# Mutating a nanobody against a bacterial nucleotidyltransferase

Our target was a bacterial nucleotidyltransferase, or possibly one domain of it: MQTGLKNKIINIFEFTNEVNFNSFSKNRILQFAVIKNFEIIGEAANFLTNEFKEKYDEVNWRDIIGFRHVLVHGYYQINNEIVWKTIESDLLPLKNKVLALISDFE

Our starting nanobody, numbered sequentially along the chain: QVQLQESGGGLVQAGGSLRLSCAASGTSISNYPMGWYRQAPGKEREFVATIGLLGSTNYADSVKGRFTISRDNAKNTVYLQMNSLKPEDTAVYYCAVELGLDPDYDYWGQGTQVTVSS

Modelled complex:
């Protein structure tokens, strides 16, 4: 579950490598690929136990799960800008926290 | 329809603390990034802090380590905890709902005055 979460975060970074918002906003296949990976991230977080989420509470699990619901309802143009803002400002801190969490299991 | 009401400002001595609140109505703050900005007299409005939809926070260099943004989705309210206040923090503080990449389209509150005396 935690490894699947990491892999989906990495996919988003790989898909958006050397991409700017203008290119992203014109590429519906890329948009769907990014949105699908965010949906899976939210699903993975939703299935983690409360005990696990309490142990690693520096990860904002409720916000990650809630973002999935925004994505499901938000296929409008404004939501693409919010998706992009989230990649730019939220996703790297989340990746780092998830990597630290996975290394703690070794 | 979207309304933002800031509160918690006031006069405080340097080194003191204040907690600003931003109560939102007409929208759910869980759907948007939220931010705090400030404007001192005669200056342009400047970024202070944001909290993203995945919960990551970003701060202006001038406030890092002293200010903390948080949100309570159940109360539809965003907070700015301001510690170790300095006279340079004196400004009107505004809450914003960030709708996209261009801040000209964001929703803004009316502001709350923070005055830090030396």
């Amino acid at each position: 579950m935690q490894t699947g979460l990491k892999n989906k975060i990495i996919n988003i970074f790989e898909f958006t490598n050397e991409v700017n918002f203008n290119s992203f906003s014109k590429n519906r296949i890329l948009q769907f690929a990014v949105i699908k990976n965010f949906e899976i991230i939210g699903e993975a977080a939703n299935f983690l136990t409360n005990e696990f989420k309490e142990k690693y509470d520096e990860v904002n699990w409720r916000d990650i799960i809630g973002f999935r619901h925004v994505l499901v309802h938000g296929y409008y143009q404004i939501n693409n800008e919010i998706v992009w803002k989230t990649i730019e400002s939220d996703l790297l801190p989340l990746k780092n926290k998830v990597l630290a969490l996975i290394s703690d299991f070794e | 329809q979207v309304q933002l009401q800031e509160s918690g400002g006031g006069l405080v001595q340097a080194g003191g603390s204040l907690r600003l609140s931003c109560a939102a109505s007409g929208t759910s703050i869980s759907n948007y990034p939220m931010g705090w900005y400030r404007q001192a007299p005669g200056k342009e409005r400047e970024f202070v802090a944001t909290i993203g939809l995945l919960g990551s926070t970003n701060y202006a260099d001038s406030v890092k380590g002293r200010f903390t943004i948080s949100r309570d989705n159940a109360k539809n309210t965003v907070y700015l905890q301001m510690n170790s206040l300095k006279p340079e923090d004196t400004a009107v503080y505004y809450c914003a709902v960030e709708l996209g990449l261009d801040p000209d389209y964001d929703y803004w509150g009316q502001g709350t005055q923070v005055t830090v005396s030396s």

All structures and binding effects here were predicted rather than measured, and they may be mistaken.

## Round 1: E98A

We began in the nanobody's CDR3 with E98A, and predicted affinity was far lower. E98 had formed a salt bridge with the target's K85, and with alanine no reliable binding mode emerged. Alanine has neither the charge nor the reach, so that pairing probably helped hold the loop in place.

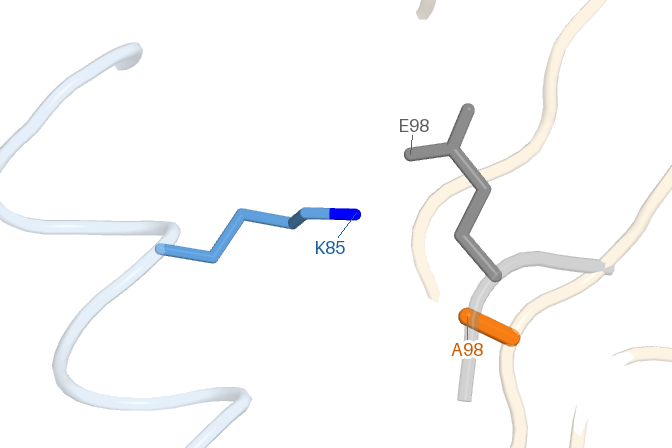
E98A overlaid on the parent pose beside target K85, with the old side chain gray, the new one orange and target residues blue. In every panel, a dashed line is a polar contact in that particular model; the text goes by what most predictions agree on, which may be fewer bonds.

## Round 2: L54R

Next came L54R in CDR2, which greatly reduced predicted binding. The leucine had nestled against the target's I64, F67, T86 and D90, while its backbone hydrogen-bonded to D90. The variant could not be placed with confidence, plausibly because burying a charge among those greasy side chains is costly.

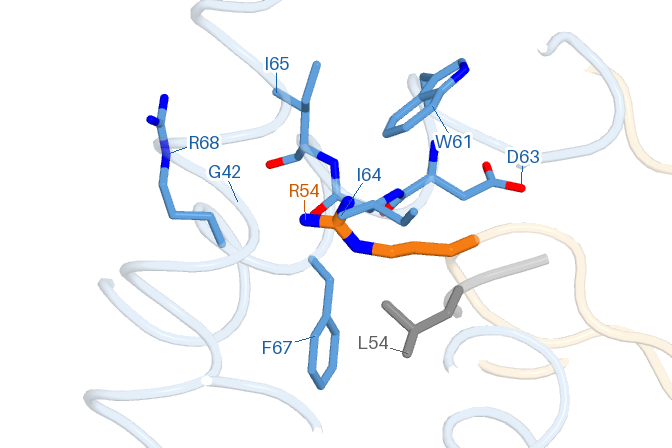
L54R overlaid on the parent pose, near target D63, I64 and F67.

## Round 3: L53R

One position back, L53R made the modelled interaction much weaker. L53 had rested on the target's F67 and made its own backbone hydrogen bond to D90. Arginine left the pose uncertain, suggesting that this spot also preferred a nonpolar side chain.

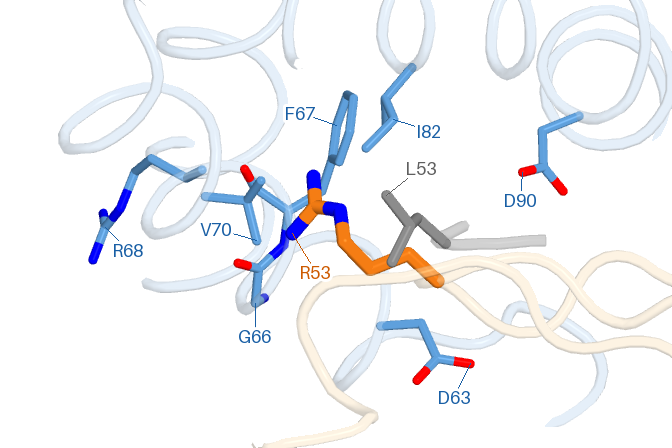
L53R overlaid on the parent pose, near target F67, I82 and D90.

## Round 4: L99M

Back in CDR3, L99M gave higher predicted affinity and became the parent sequence. Leucine had only grazed the target's I82, and the more flexible methionine brushed N79 as well. Next door, the nanobody's E98 gained packing against target K85. The loop may have settled more snugly, though such small changes hardly explain the gain.

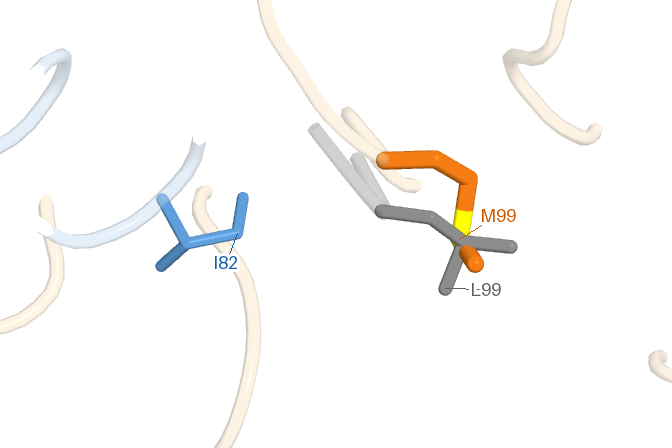
L99M beside target I82.

## Round 5: L54R

On this new parent sequence, L54R was again far inferior by the score. The leucine's contacts with target I64, F67, T86 and D90 gave way to an unreliable pose. Methionine over in CDR3 had apparently done nothing to make a charge acceptable here.

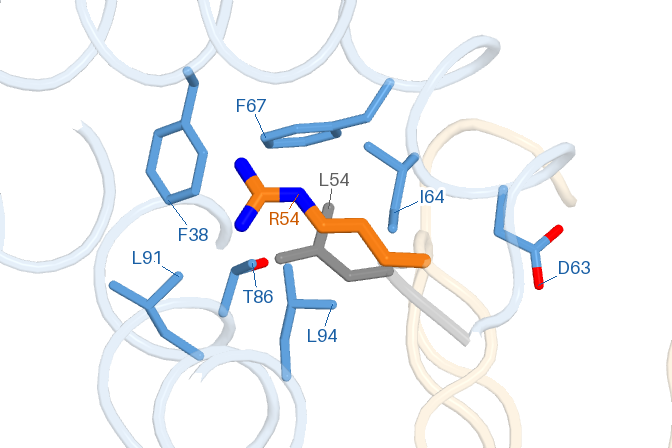
L54R overlaid on the parent pose, among target F38, I64, F67 and T86.

## Round 6: L54Y

With L54Y, predicted binding was sharply reduced. Where leucine had fitted against the target's I64 and F67, tyrosine yielded no convincing complex. It carries no charge, so we might suspect its broad, rigid ring or its polar hydroxyl.

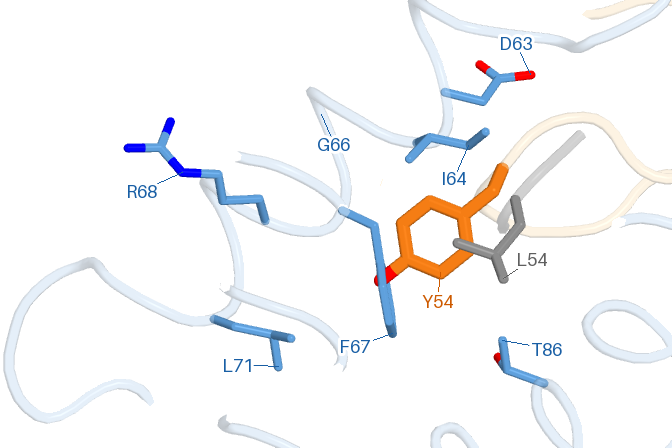
L54Y overlaid on the parent pose, near target I64, F67 and T86.

## Round 7: L53M

The modelled interaction grew stronger with L53M, and we carried it forward. Methionine kept the contact with the target's F67 and the backbone bond to D90, and it also reached I82. A longer, unbranched nonpolar chain seemed able to span both hydrophobic residues. The gain came even though the nanobody's S56 gave up backbone and side-chain hydrogen bonds to D90.

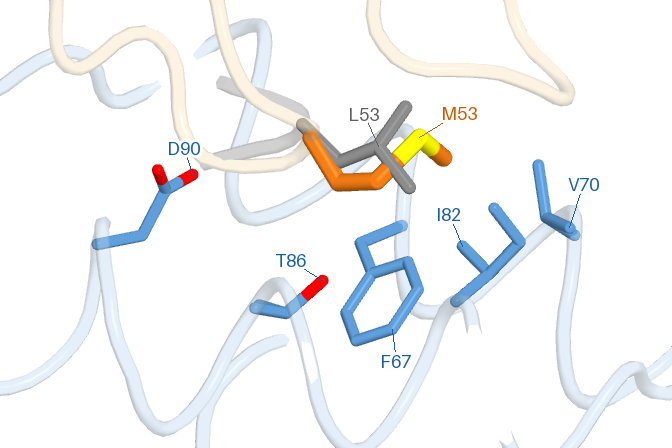
L53M with target F67, I82 and D90.

## Round 8: L101K

In CDR3, L101K led to much lower predicted affinity. Leucine had lain against the target's F21, E81, W84 and K85, with a backbone hydrogen bond to E81. Lysine kept that bond and still touched F21 and E81, but it lost W84 and K85. The nanobody's G100 also lost its backbone bond to K85, and the return of the bonds from S56 to target D90 did not compensate. A positive charge probably sat poorly between aromatic rings and another lysine.

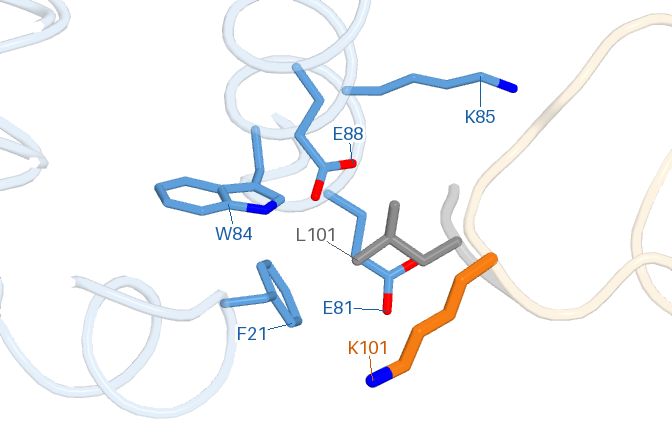
L101K among target F21, E81, W84 and K85.

## Round 9: D102Y

Its neighbor's mutation, D102Y, was far inferior by the score. The aspartate had made only glancing contact with the target's E81, yet tyrosine left no dependable pose. The contacts did not explain this, although aspartate may have helped shape CDR3.

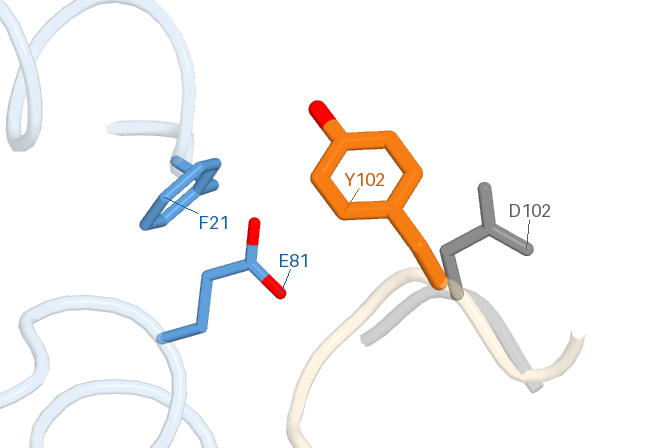
D102Y overlaid on the parent pose, near target F21 and E81.

## Round 10: S56E

Returning to CDR2, we found that S56E made the modelled interaction far weaker. The small serine had sat against the target's D90, and the variant's placement was uncertain. Glutamate would bring extra bulk and a negative charge next to that aspartate, so repulsion was a likely cause.

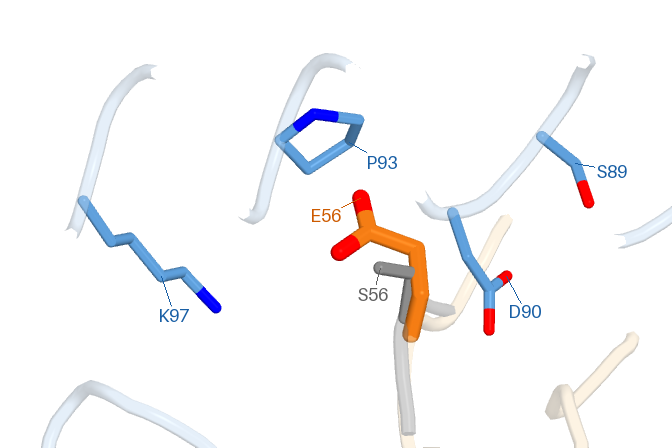
S56E overlaid on the parent pose, near target S89, D90 and P93.

## Round 11: L101P

Predicted binding was greatly reduced by L101P, which gave no trustworthy pose. Consider what proline lacks. It has no backbone NH, the likely donor in leucine's bond to the target's E81, and its tight ring cannot reach as far toward F21 and W84. It may also have bent the loop.

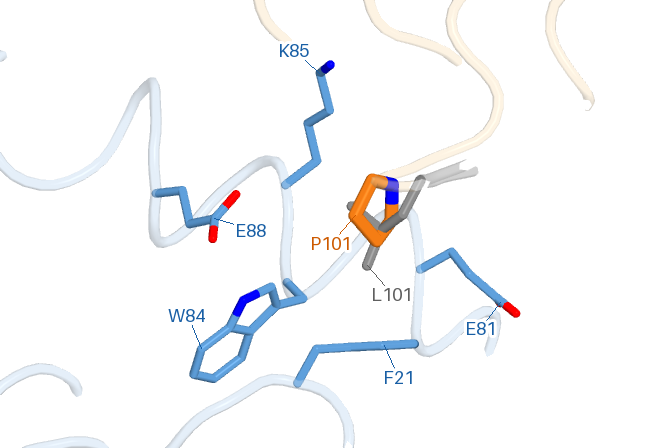
L101P with target F21, E81, W84 and K85.

## Round 12: L101T

With L101T, predicted affinity was lower, though the drop was smaller than with lysine or proline. Threonine preserved the backbone bond to the target's E81 but lost the packing on F21, E81, W84 and K85. The nanobody's S56 again recovered its bonds to target D90, and again that was not enough. We could infer that leucine's hydrophobic bulk mattered in its own right.

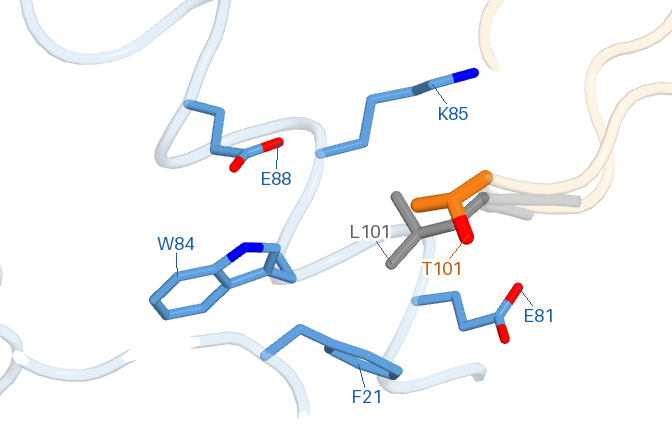
L101T with target F21, E81, W84 and K85.

## Round 13: P33N

Over in CDR1, P33N was much inferior by the score. Proline had leaned on the target's I82, and with asparagine the complex could not be modelled confidently. A polar amide is a poor partner for isoleucine, and losing proline may also have loosened the loop.

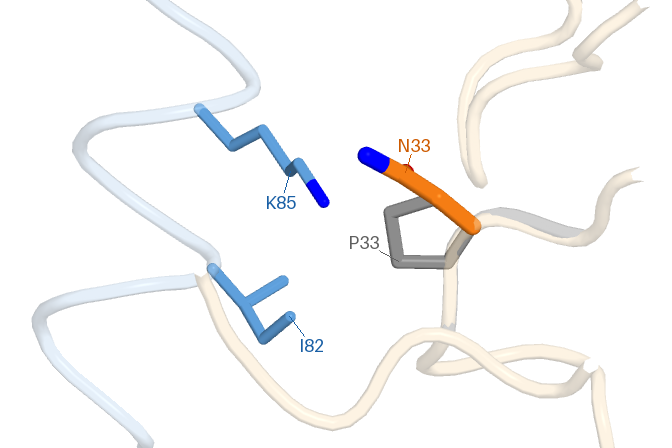
P33N overlaid on the parent pose, near target I82 and K85.

## Round 14: G52R

In CDR2, G52R weakened the modelled interaction by a wide margin. Glycine had scarcely met the target's D90. You might have expected arginine to pair with that acid, but no credible pose appeared. The target's K85 was also close by and may have repelled it.

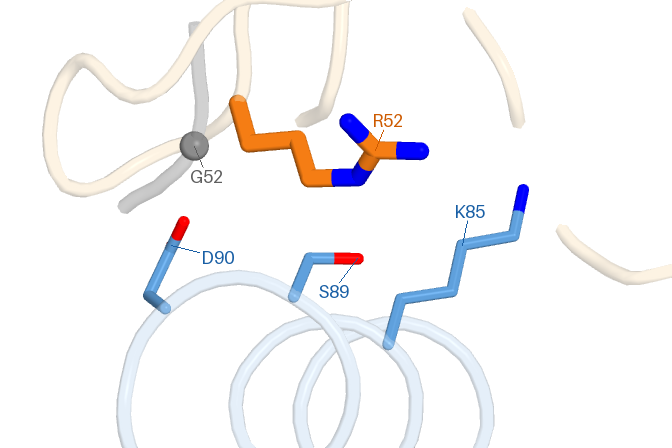
G52R with target K85, S89 and D90.

## Round 15: L54F

L54F brought far lower predicted affinity. Leucine's fit against the target's I64, F67 and T86 was replaced by a doubtful pose. Phenylalanine is hydrophobic and has no hydroxyl, so taken with tyrosine it pointed to ring size and shape as the problem.

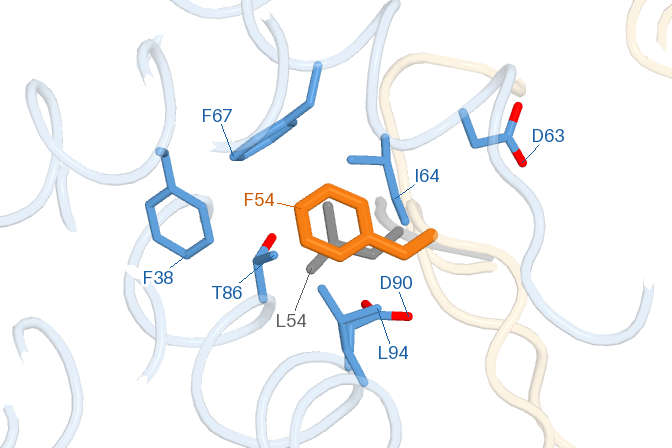
L54F among target F38, I64, F67 and T86.

## Round 16: G52Y

Predicted binding improved with G52Y, which joined the parent sequence. Where glycine had offered almost no contact, tyrosine lay against the target's K85 and S89, and the nanobody's S56 regained its hydrogen bonds to target D90. An aromatic ring can cover the hydrocarbon part of a lysine without adding charge. Since there was room for tyrosine, arginine's trouble here had probably been more than size.

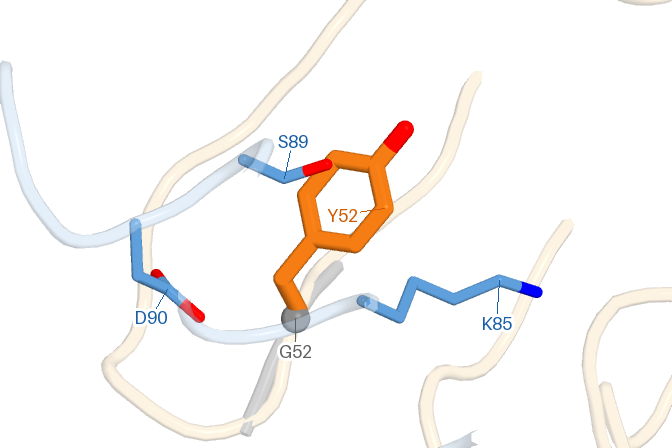
G52Y with target K85, S89 and D90.

## Round 17: S56E

With Y52 in place, S56E was once more far inferior by the score. Serine had been touching the target's D90 and hydrogen-bonding to it through both backbone and side chain. This time the nanobody shifted, and glutamate formed a salt bridge with target K85 instead. That new pair seemed poor compensation for disturbing the fit around D90.

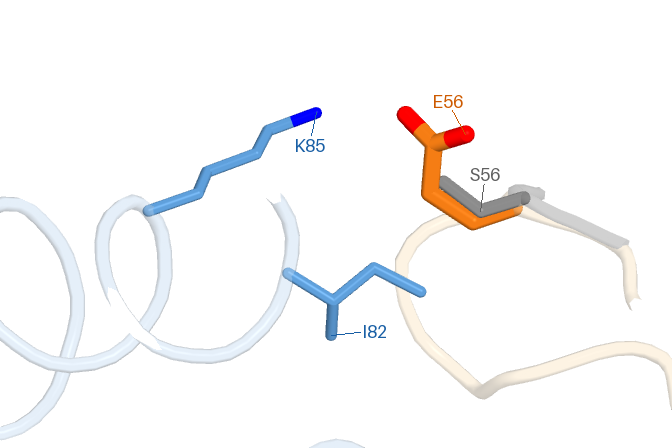
S56E near target I82 and K85, with the parent nanobody overlaid on the new pose.

## Round 18: L54M

L54M left predicted binding essentially unchanged, so the parent sequence kept its leucine. Methionine reproduced leucine's contacts with the target's I64, F67, T86 and D90, along with F38, which leucine by now also touched. The backbone bond to D90 survived too. This pocket appeared to accept a flexible nonpolar chain of about leucine's size.

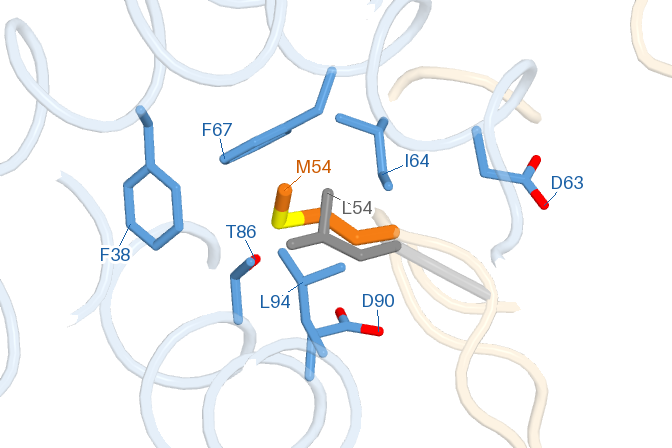
L54M among target F38, I64, F67, T86 and D90.

## What the predictions favored

The best design came from round 16 and combined G52Y, L53M and L99M. Its predicted affinity was far higher than at the start, although confidence in its modelled interface was only moderate.

Here is that nanobody: QVQLQESGGGLVQAGGSLRLSCAASGTSISNYPMGWYRQAPGKEREFVATIYMLGSTNYADSVKGRFTISRDNAKNTVYLQMNSLKPEDTAVYYCAVEMGLDPDYDYWGQGTQVTVSS

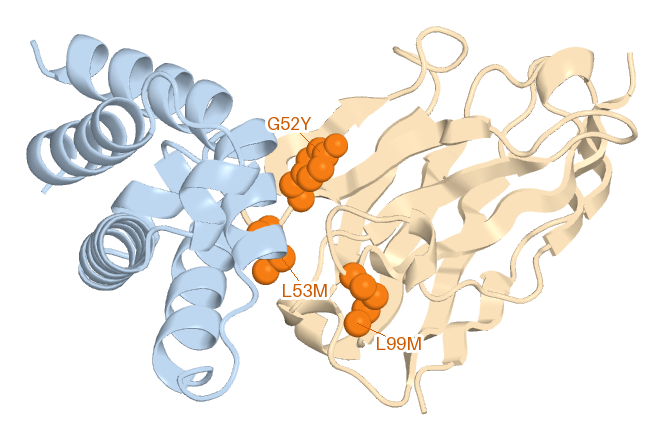
The final complex, with the target pale blue, the nanobody pale orange and the mutated side chains as orange spheres.

So what did this largely helical surface want? In CDR2, the predictions favored leucine or methionine at 54, in the pocket lined by target F38, I64, F67 and T86. They favored methionine at 53, spanning target F67 and I82, and tyrosine at 52, over target K85 and S89. Serine suited 56, joining the backbone of nanobody residues 53 to 55 in hydrogen-bonding to target D90.

In CDR3, they favored glutamate at 98 to pair with target K85, and leucine at 101 against target F21 and W84. Methionine was preferred at 99, whose backbone bonded to target N79 in the final model. In CDR1, proline suited 33, against target I82 and K85. The nanobody's Y32 also touched target I82, and its framework R71 paired with target D63, but neither was tested.

The predictions argued against arginine at nanobody positions 52 to 54, aromatic rings at 54, glutamate at 56, and lysine, proline or threonine at 101. They also favored keeping P33, E98 and even the lightly contacting D102. Overall, they rewarded uncharged side chains that extended the packing while sparing the interactions around the target's K85 and D90.